# Fitting a nanobody to an ANTAR domain-containing protein

A protein surface that mixes charged, polar and greasy groups poses an awkward chemical problem. Covering hydrocarbon is usually favorable, but every polar group pulled away from water needs a new partner. Here a nanobody faces such a patch of helix and loop on an ANTAR domain-containing protein.

Target sequence: MDDRVTELGNLRSDNTHLHETMRSGAVVDHAIAVVVALGQLAPEQAEHILQELARHTGIKLRHVAQLLIEWTRTGRLCADLRTELDRQLAGHTKSPQVGV

Starting nanobody: EVQLVESGGGLVQPGGSLRLSCAASGRTSSIAVMAWYRQAPGKGRELVAGITSDGSTLYADSVKGRFTISRDNAKNTLYLQMNSLRPEDTAVYYCAASYYYGSLEDLYDEDFWDYWGQGTLVTVSS

The two are predicted to dock like this:
Amino acid sequence: MDDRVTELGNLRSDNTHLHETMRSGAVVDHAIAVVVALGQLAPEQAEHILQELARHTGIKLRHVAQLLIEWTRTGRLCADLRTELDRQLAGHTKSPQVGV
Amino acid sequence: EVQLVESGGGLVQPGGSLRLSCAASGRTSSIAVMAWYRQAPGKGRELVAGITSDGSTLYADSVKGRFTISRDNAKNTLYLQMNSLRPEDTAVYYCAASYYYGSLEDLYDEDFWDYWGQGTLVTVSS
């Protein structure tokens, strides 16, 4: 009887942990998609840019992701991230097509 | 990048007061939340008080009514006024800051903070 109650409590705790992990991964994946759209990049390049944003600013990767997602809703992005994002996108933006 | 520098620590007798300062420099204009943490000898680091950019505050139960957190946005400086100090308040006090703030629960998570200061020692002793 008490083992069943404990087991139910453990299952709820494990489910909460899994849900938070999925949310964290989903937040980063969502931000990757934002960067893909902004720079017309492959997902791997967008992920790299996201990691570079975190590294250059000192802001945690999850926080960078959350701030980018909020920017798509609000139009507001802090100057530190906006400047670094523009720099990273300029380094990866496809050059004008020559010799078509 | 943000740099945080604490000052104002020192030796004080029980019942005394100290005011801690944390000067933030660098790209500080979008800091969403700041806090004071402390670490007593042999113990883990714990939240003391936090303040959001809109002025909302949170205090650990052990310091409520004795400590006051405040922030001067124009000077990018965080303060902790500590009154009625006790020997158990002896610790290294750390300033912390983050560009993102989701909820009050974030303030309790040591891994939440983007930036940390080097700490300032407060000793409460006769």
């Amino acid at each position: 009887m008490d083992d069943r109650v404990t087991e139910l409590g453990n299952l709820r705790s494990d489910n909460t942990h899994l849900h938070e992990t999925m949310r964290s991964g989903a937040v980063v994946d969502h931000a990757i998609a934002v960067v893909v759209a902004l720079g017309q990049l492959a997902p791997e390049q967008a992920e790299h840019i996201l990691q570079e944003l975190a590294r250059h600013t000192g802001i945690k990767l999850r926080h960078v992701a959350q701030l980018l997602i909020e920017w798509t809703r609000t139009g507001r992005l802090c100057a530190d991230l906006r400047t670094e994002l523009d720099r990273q996108l300029a380094g990866h933006t496809k050059s004008p097509q020559v010799g078509v | 990048e943000v740099q945080l520098v604490e000052s104002g620590g020192g030796l004080v007798q029980p019942g005394g007061s100290l005011r801690l300062s944390c000067a933030a420099s660098g790209r500080t204009s979008s800091i969403a939340v700041m806090a004071w943490y402390r670490q007593a000898p042999g113990k883990g680091r714990e939240l003391v008080a936090g303040i959001t950019s809109d002025g909302s505050t949170l205090y650990a139960d052990s310091v409520k009514g004795r400590f006051t957190i405040s922030r001067d946005n124009a000077k990018n400086t965080l303060y902790l006024q500590m009154n009625s100090l006790r020997p158990e308040d002896t610790a290294v006090y750390y300033c912390a800051a983050s560009y993102y703030y989701g909820s009050l629960e974030d303030l309790y998570d040591e891994d939440f903070w983007d930036y940390w200061g080097q700490g300032t020692l407060v000793t409460v002793s006769s």

Nothing here is measured in a lab: both the structures and the effects of mutations are computed predictions. Residues are numbered sequentially along each chain, not by an antibody scheme. Each mutant is made from, and compared with, the best design so far.

## Y100N

Predicted binding is sharply reduced. Tyr100, in the nanobody's CDR3 loop, lies against His63, Gln66 and Leu67 on a target helix. Asparagine is polar and much shorter, so it probably cannot cover the same surface. The mutant has no reliable docking position.

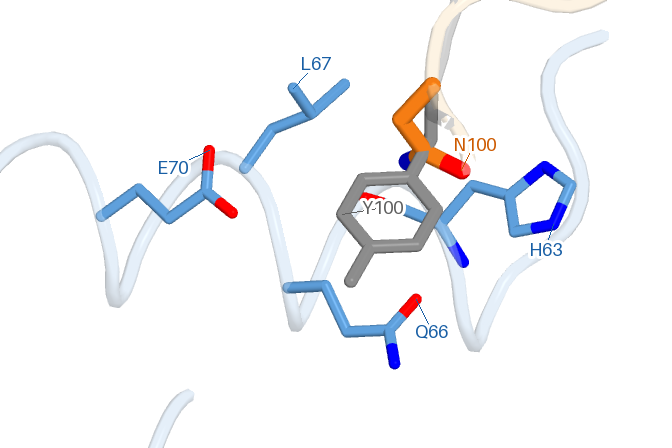
Y100N overlaid on the earlier pose, with the old side chain gray, the new one orange, and target His63, Gln66, Leu67 and Glu70 blue. Throughout, dashed lines are the polar contacts of just the one model drawn; only those that persist from model to model count as bonds in the text.

## D114T

This CDR3 mutation also greatly reduces predicted binding. The binder's Asp114 touches target Ile59 and hydrogen bonds to the target's Lys60 backbone and His63. Threonine's neutral hydroxyl is probably a poor stand-in for a carboxylate serving both partners, though its own placement is uncertain.

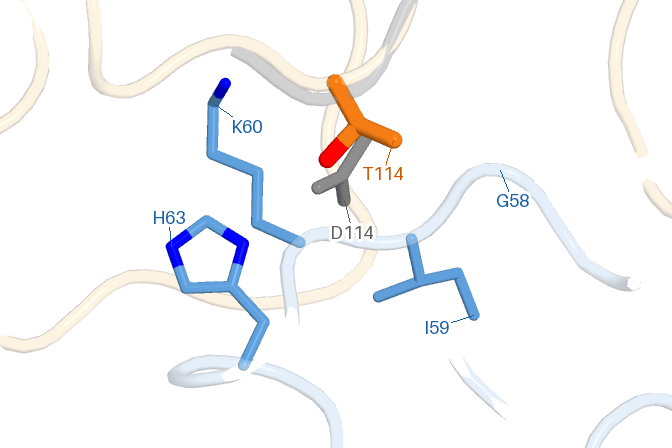
D114T overlaid on the earlier pose, beside target Ile59, Lys60 and His63.

## D111L/W113L/D114G

Together, these CDR3 mutations leave predicted binding far weaker, with no dependable pose. Beforehand, the binder's Asp111 makes a backbone hydrogen bond to target Lys60, which its Trp113 only grazes. Losing the Asp114 side chain could explain the result, but the three effects cannot be separated.

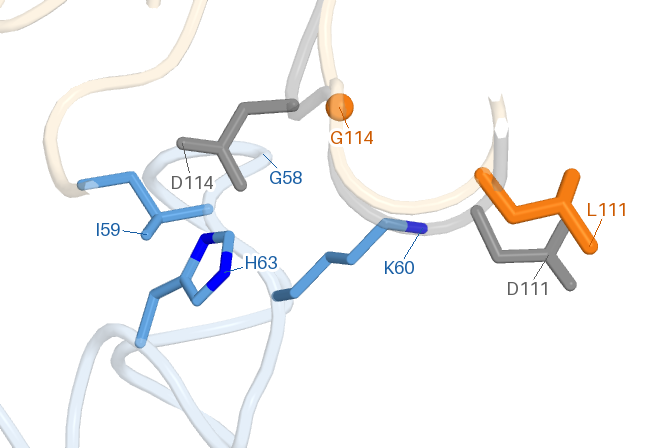
D114G and D111L on the earlier pose, near target Ile59, Lys60 and His63.

## Y100H

With histidine here, predicted binding is strongly reduced and the docking is unresolved. Histidine keeps an aromatic ring, but a smaller, more polar one. The target's His63, Gln66 and Leu67 seem to need more of tyrosine than its aromaticity, perhaps its reach and broad face.

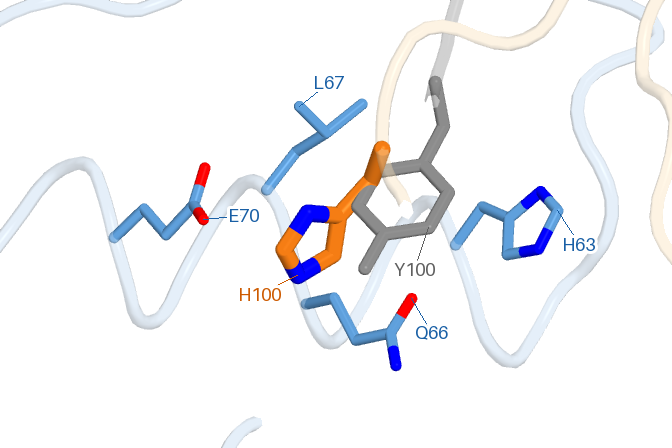
Y100H with target His63, Gln66, Leu67 and Glu70.

## L58Y/Y99F

Predicted binding is improved, and both mutations are carried forward. In CDR3, Tyr99 rests against target Ile59, Cys78 and Asp80, hydrogen bonding to the last. Phe99 gives up Asp80 but keeps the two nonpolar neighbors, which may suit a ring without a hydroxyl. Binder position 58, in CDR2, has no lasting target contact before or after. That makes Phe99 the easier explanation, although neither mutation is tested alone.

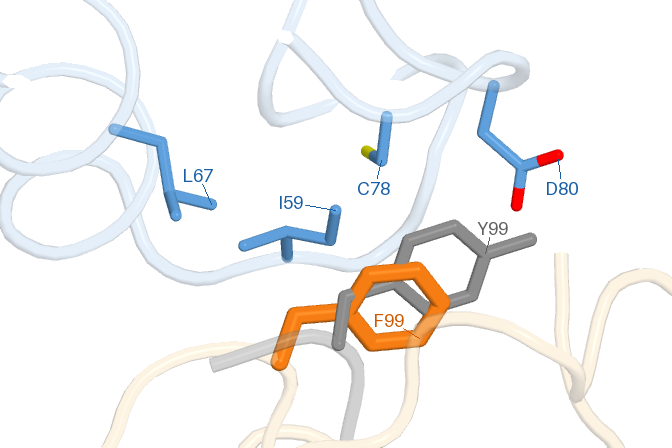
Y99F among target Ile59, Leu67, Cys78 and Asp80.

## R27E/D114E

This pair brings a large reduction in predicted binding, and no clear pose emerges. Arg27 in CDR1 forms a salt bridge with target Asp80, so glutamate there would replace attraction with repulsion. At binder position 114, glutamate keeps the charge, but its extra carbon may push the carboxylate past its hydrogen bond partners. Either change could be responsible.

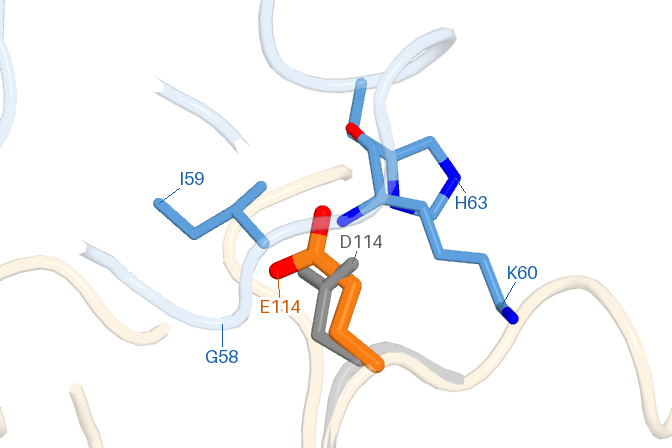
D114E laid onto the earlier pose, with target Ile59, Lys60 and His63.

## F112L

Predicted binding is much reduced. In CDR3, Phe112 leans on target His63 and makes a backbone hydrogen bond to it. Leu112 keeps that bond but settles against target Arg62 instead, while the binder's Tyr100 gains a hydrogen bond to target Glu70. In this setting, the new contacts apparently do not make up for the lost ring.

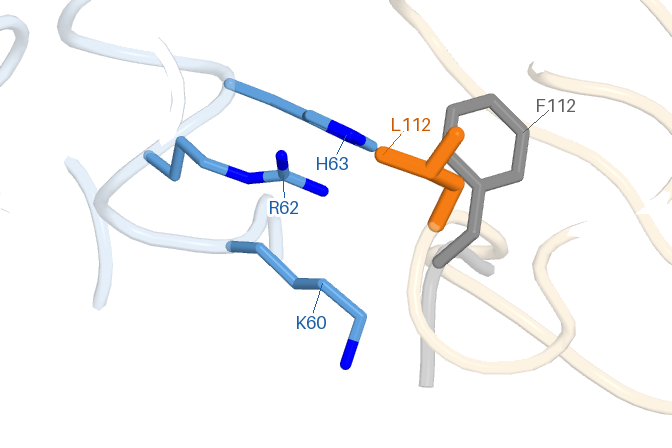
F112L beside target Lys60, Arg62 and His63.

## D106L

This mutation reduces predicted binding, though less severely. Neither aspartate nor leucine at this CDR3 position touches the target consistently, so the contacts do not explain the result.

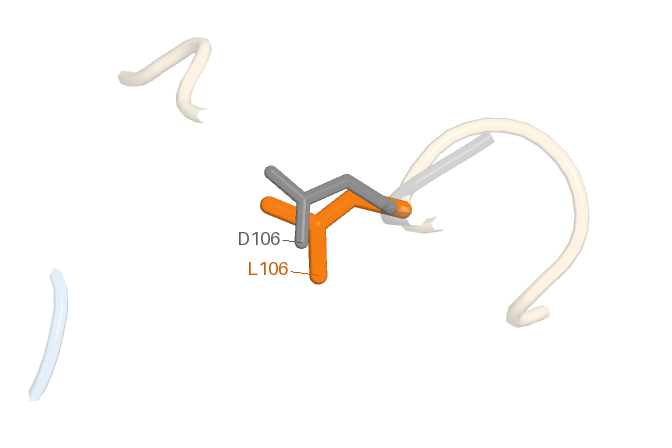
D106L, with no target residue near enough to draw.

## S30R/D114F

Predicted binding falls steeply, and the mutant cannot be placed reliably. Ser30 in CDR1 sits against target Cys78, where arginine would need much more room. Phenylalanine at binder position 114 cannot make aspartate's side-chain hydrogen bonds, a plausible cause even without crowding in CDR1.

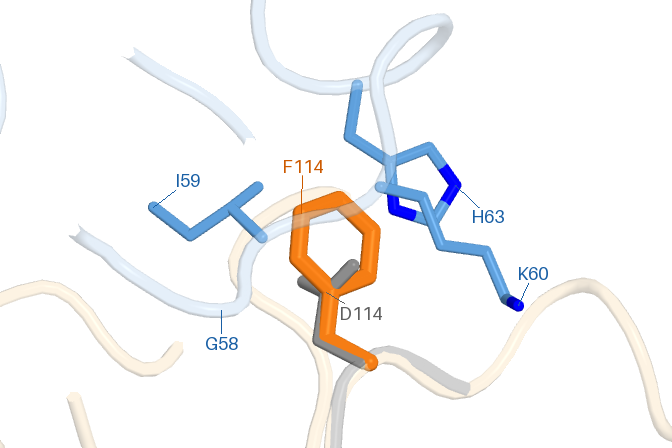
D114F on the earlier pose, next to target Ile59, Lys60 and His63.

## D114R

Reversing this charge greatly reduces predicted binding and leaves the pose uncertain. Aspartate is a compact hydrogen bond acceptor, while arginine is a long, positive donor. It is probably mismatched in both size and chemistry to the site between the target's Lys60 backbone and His63.

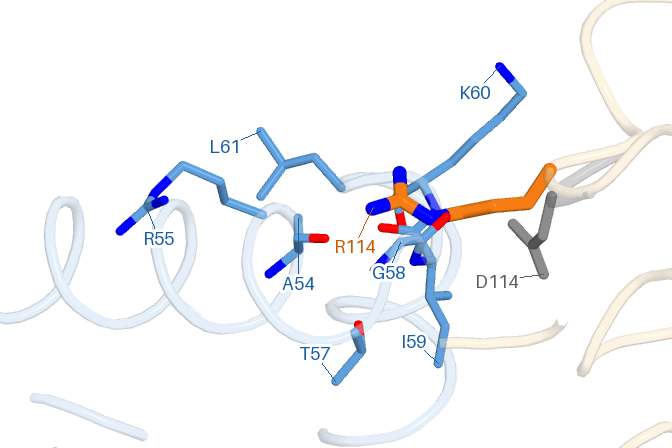
D114R overlaid on the earlier pose, near target Arg55, Thr57, Gly58, Ile59 and Lys60.

## R27W/D111T/D114K

Predicted binding is again heavily reduced, without a trustworthy pose. The binder gives up the arginine that pairs with target Asp80, along with two acidic residues near target Lys60, one of which turns positive. The result fits the single mutations at position 114, but all three changes may contribute.

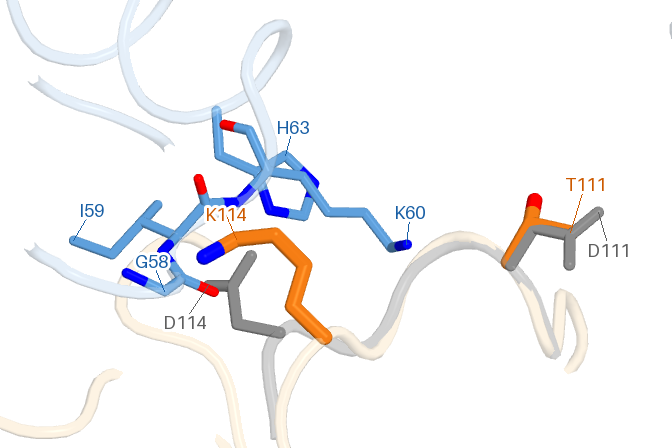
D114K and D111T on the earlier pose, with target Ile59, Lys60 and His63.

## S30G/Y108G/F112L

This combination improves predicted binding and becomes the best design so far. The contacts do not show why, since they get sparser. Gly30 only brushes target Cys78, Leu112 only skims target Lys60 and His63, and the binder's Ser98 loses a hydrogen bond to that histidine. CDR3 position 108 has no persistent target contact as either tyrosine or glycine.

F112L alone is strongly unfavorable, so its companions evidently matter. One or both glycines may let the loops settle differently.

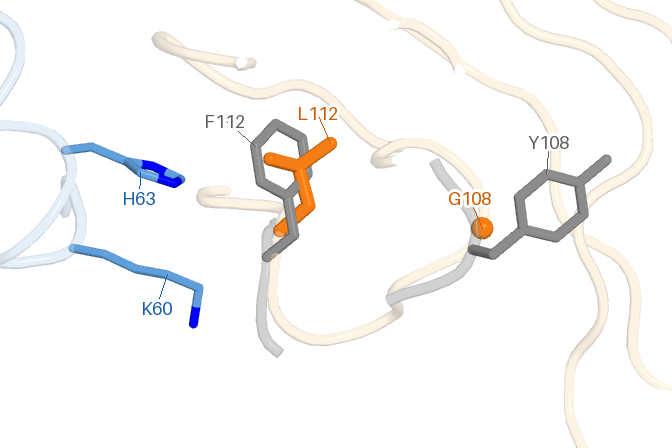
F112L and Y108G with target Lys60 and His63.

## S29Y/S98K

A large reduction in predicted binding follows, with no convincing docking position. Ser29 in CDR1 lightly touches target Asp80, as Ser98 in CDR3 does target His63. Light contact need not mean spare room: either larger side chain might crowd the interface or distort its own loop.

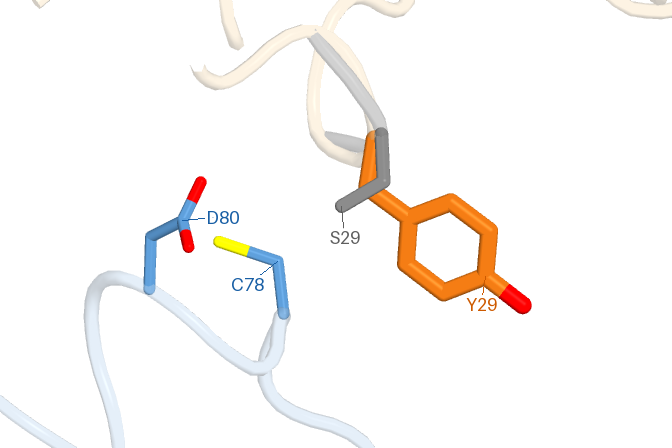
S29Y laid onto the earlier pose, beside target Cys78 and Asp80.

## G30A/D111G/Y115V

Predicted binding is severely reduced and the pose is unresolved. The binder's Gly30 only grazes target Cys78, and its Asp111 now just reaches target Lys60 and Arg62. Tyr115 in CDR3 does more, lying against target Gly58 and hydrogen bonding to the target's Thr57 backbone. Valine may be too short to cover that loop, although removing one glycine and adding another could also reshape the binder.

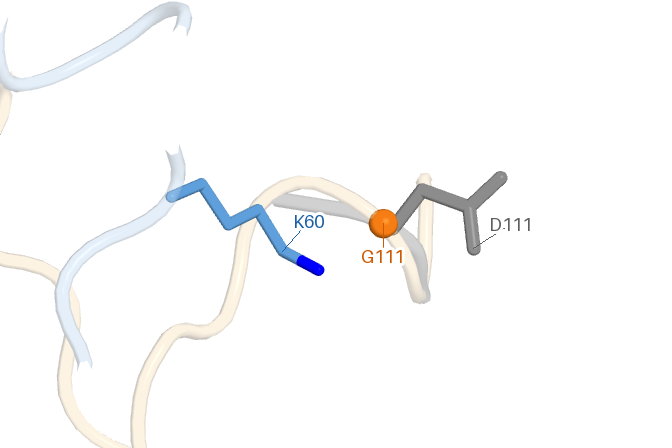
D111G on the earlier pose, near target Lys60.

## Y115F

Removing a single hydroxyl improves predicted binding, and the mutation is kept. Phe115 cannot hydrogen bond to the target's Thr57 backbone, but it stays against target Gly58 and now also meets Ile59. The bond may have barely repaid the cost of taking the hydroxyl out of water, while the plain ring gains nonpolar contact.

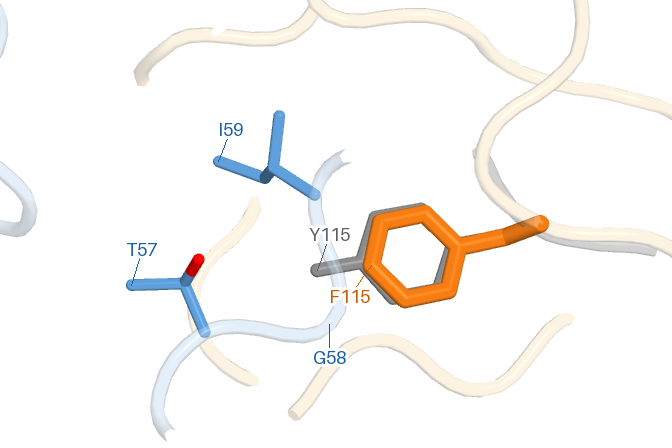
Y115F beside target Thr57, Gly58 and Ile59.

## Y100N/W113E

Predicted binding is far lower, and no reliable pose remains. The binder's Tyr100 still covers target His63 and Gln66, and asparagine is already a poor substitute in the starting design. Replacing Trp113, which only brushes target Lys60, with glutamate might offer that lysine a counter-charge, but any such benefit fails to rescue the pair.

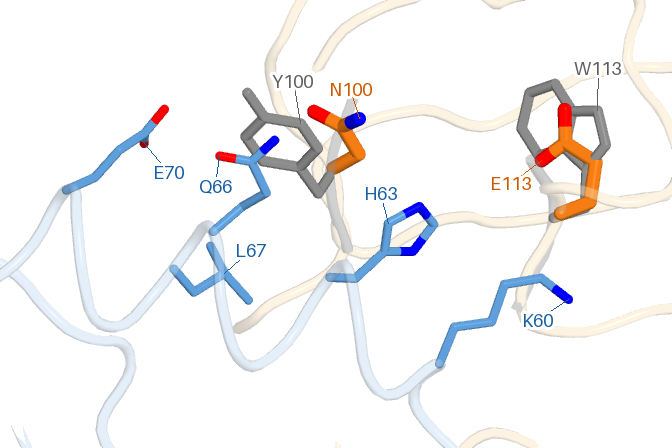
Y100N and W113E on the earlier pose, with target Lys60, His63 and Gln66.

## S30G/L58Y/Y99F/Y108G/F112L/Y115F together

The best design overall carries these six mutations. Its predicted binding is greatly improved over the start, and its interface is modelled with confidence.

Final nanobody: EVQLVESGGGLVQPGGSLRLSCAASGRTSGIAVMAWYRQAPGKGRELVAGITSDGSTYYADSVKGRFTISRDNAKNTLYLQMNSLRPEDTAVYYCAASFYYGSLEDLGDEDLWDFWGQGTLVTVSS

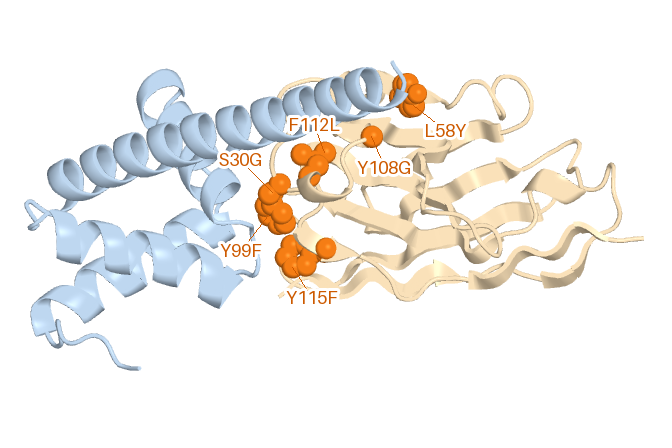
The whole final complex, with the target pale blue, the binder pale orange and side chains that differ from the start as orange spheres.

## What this target wants from a binder

The predictions favor a short acidic anchor surrounded by aromatic rings, all on CDR3. The anchor is Asp114, which hydrogen bonds to the target's Lys60 backbone and His63. Every mutant that replaces it fares far worse. Tyr100 covers target His63 and Gln66, and neither asparagine nor histidine can take its place.

Phe99 and Phe115 both meet target Ile59, with Phe115 also covering target Gly58. Plain rings appear to suit this region, with direct evidence only at position 115. At the edges, the binder's Arg27 touches target Asp80, and its Asp111 makes a backbone hydrogen bond to target Arg62. Both are reasonable to keep, though neither is mutated alone.

The predictions argue against replacing Asp114, shrinking Tyr100 or putting leucine at binder position 106. More tentatively, they favor small residues at binder positions 29, 30 and 98. Leu112 is favored only in the company of Gly30 and Gly108, so those three are best treated as a set.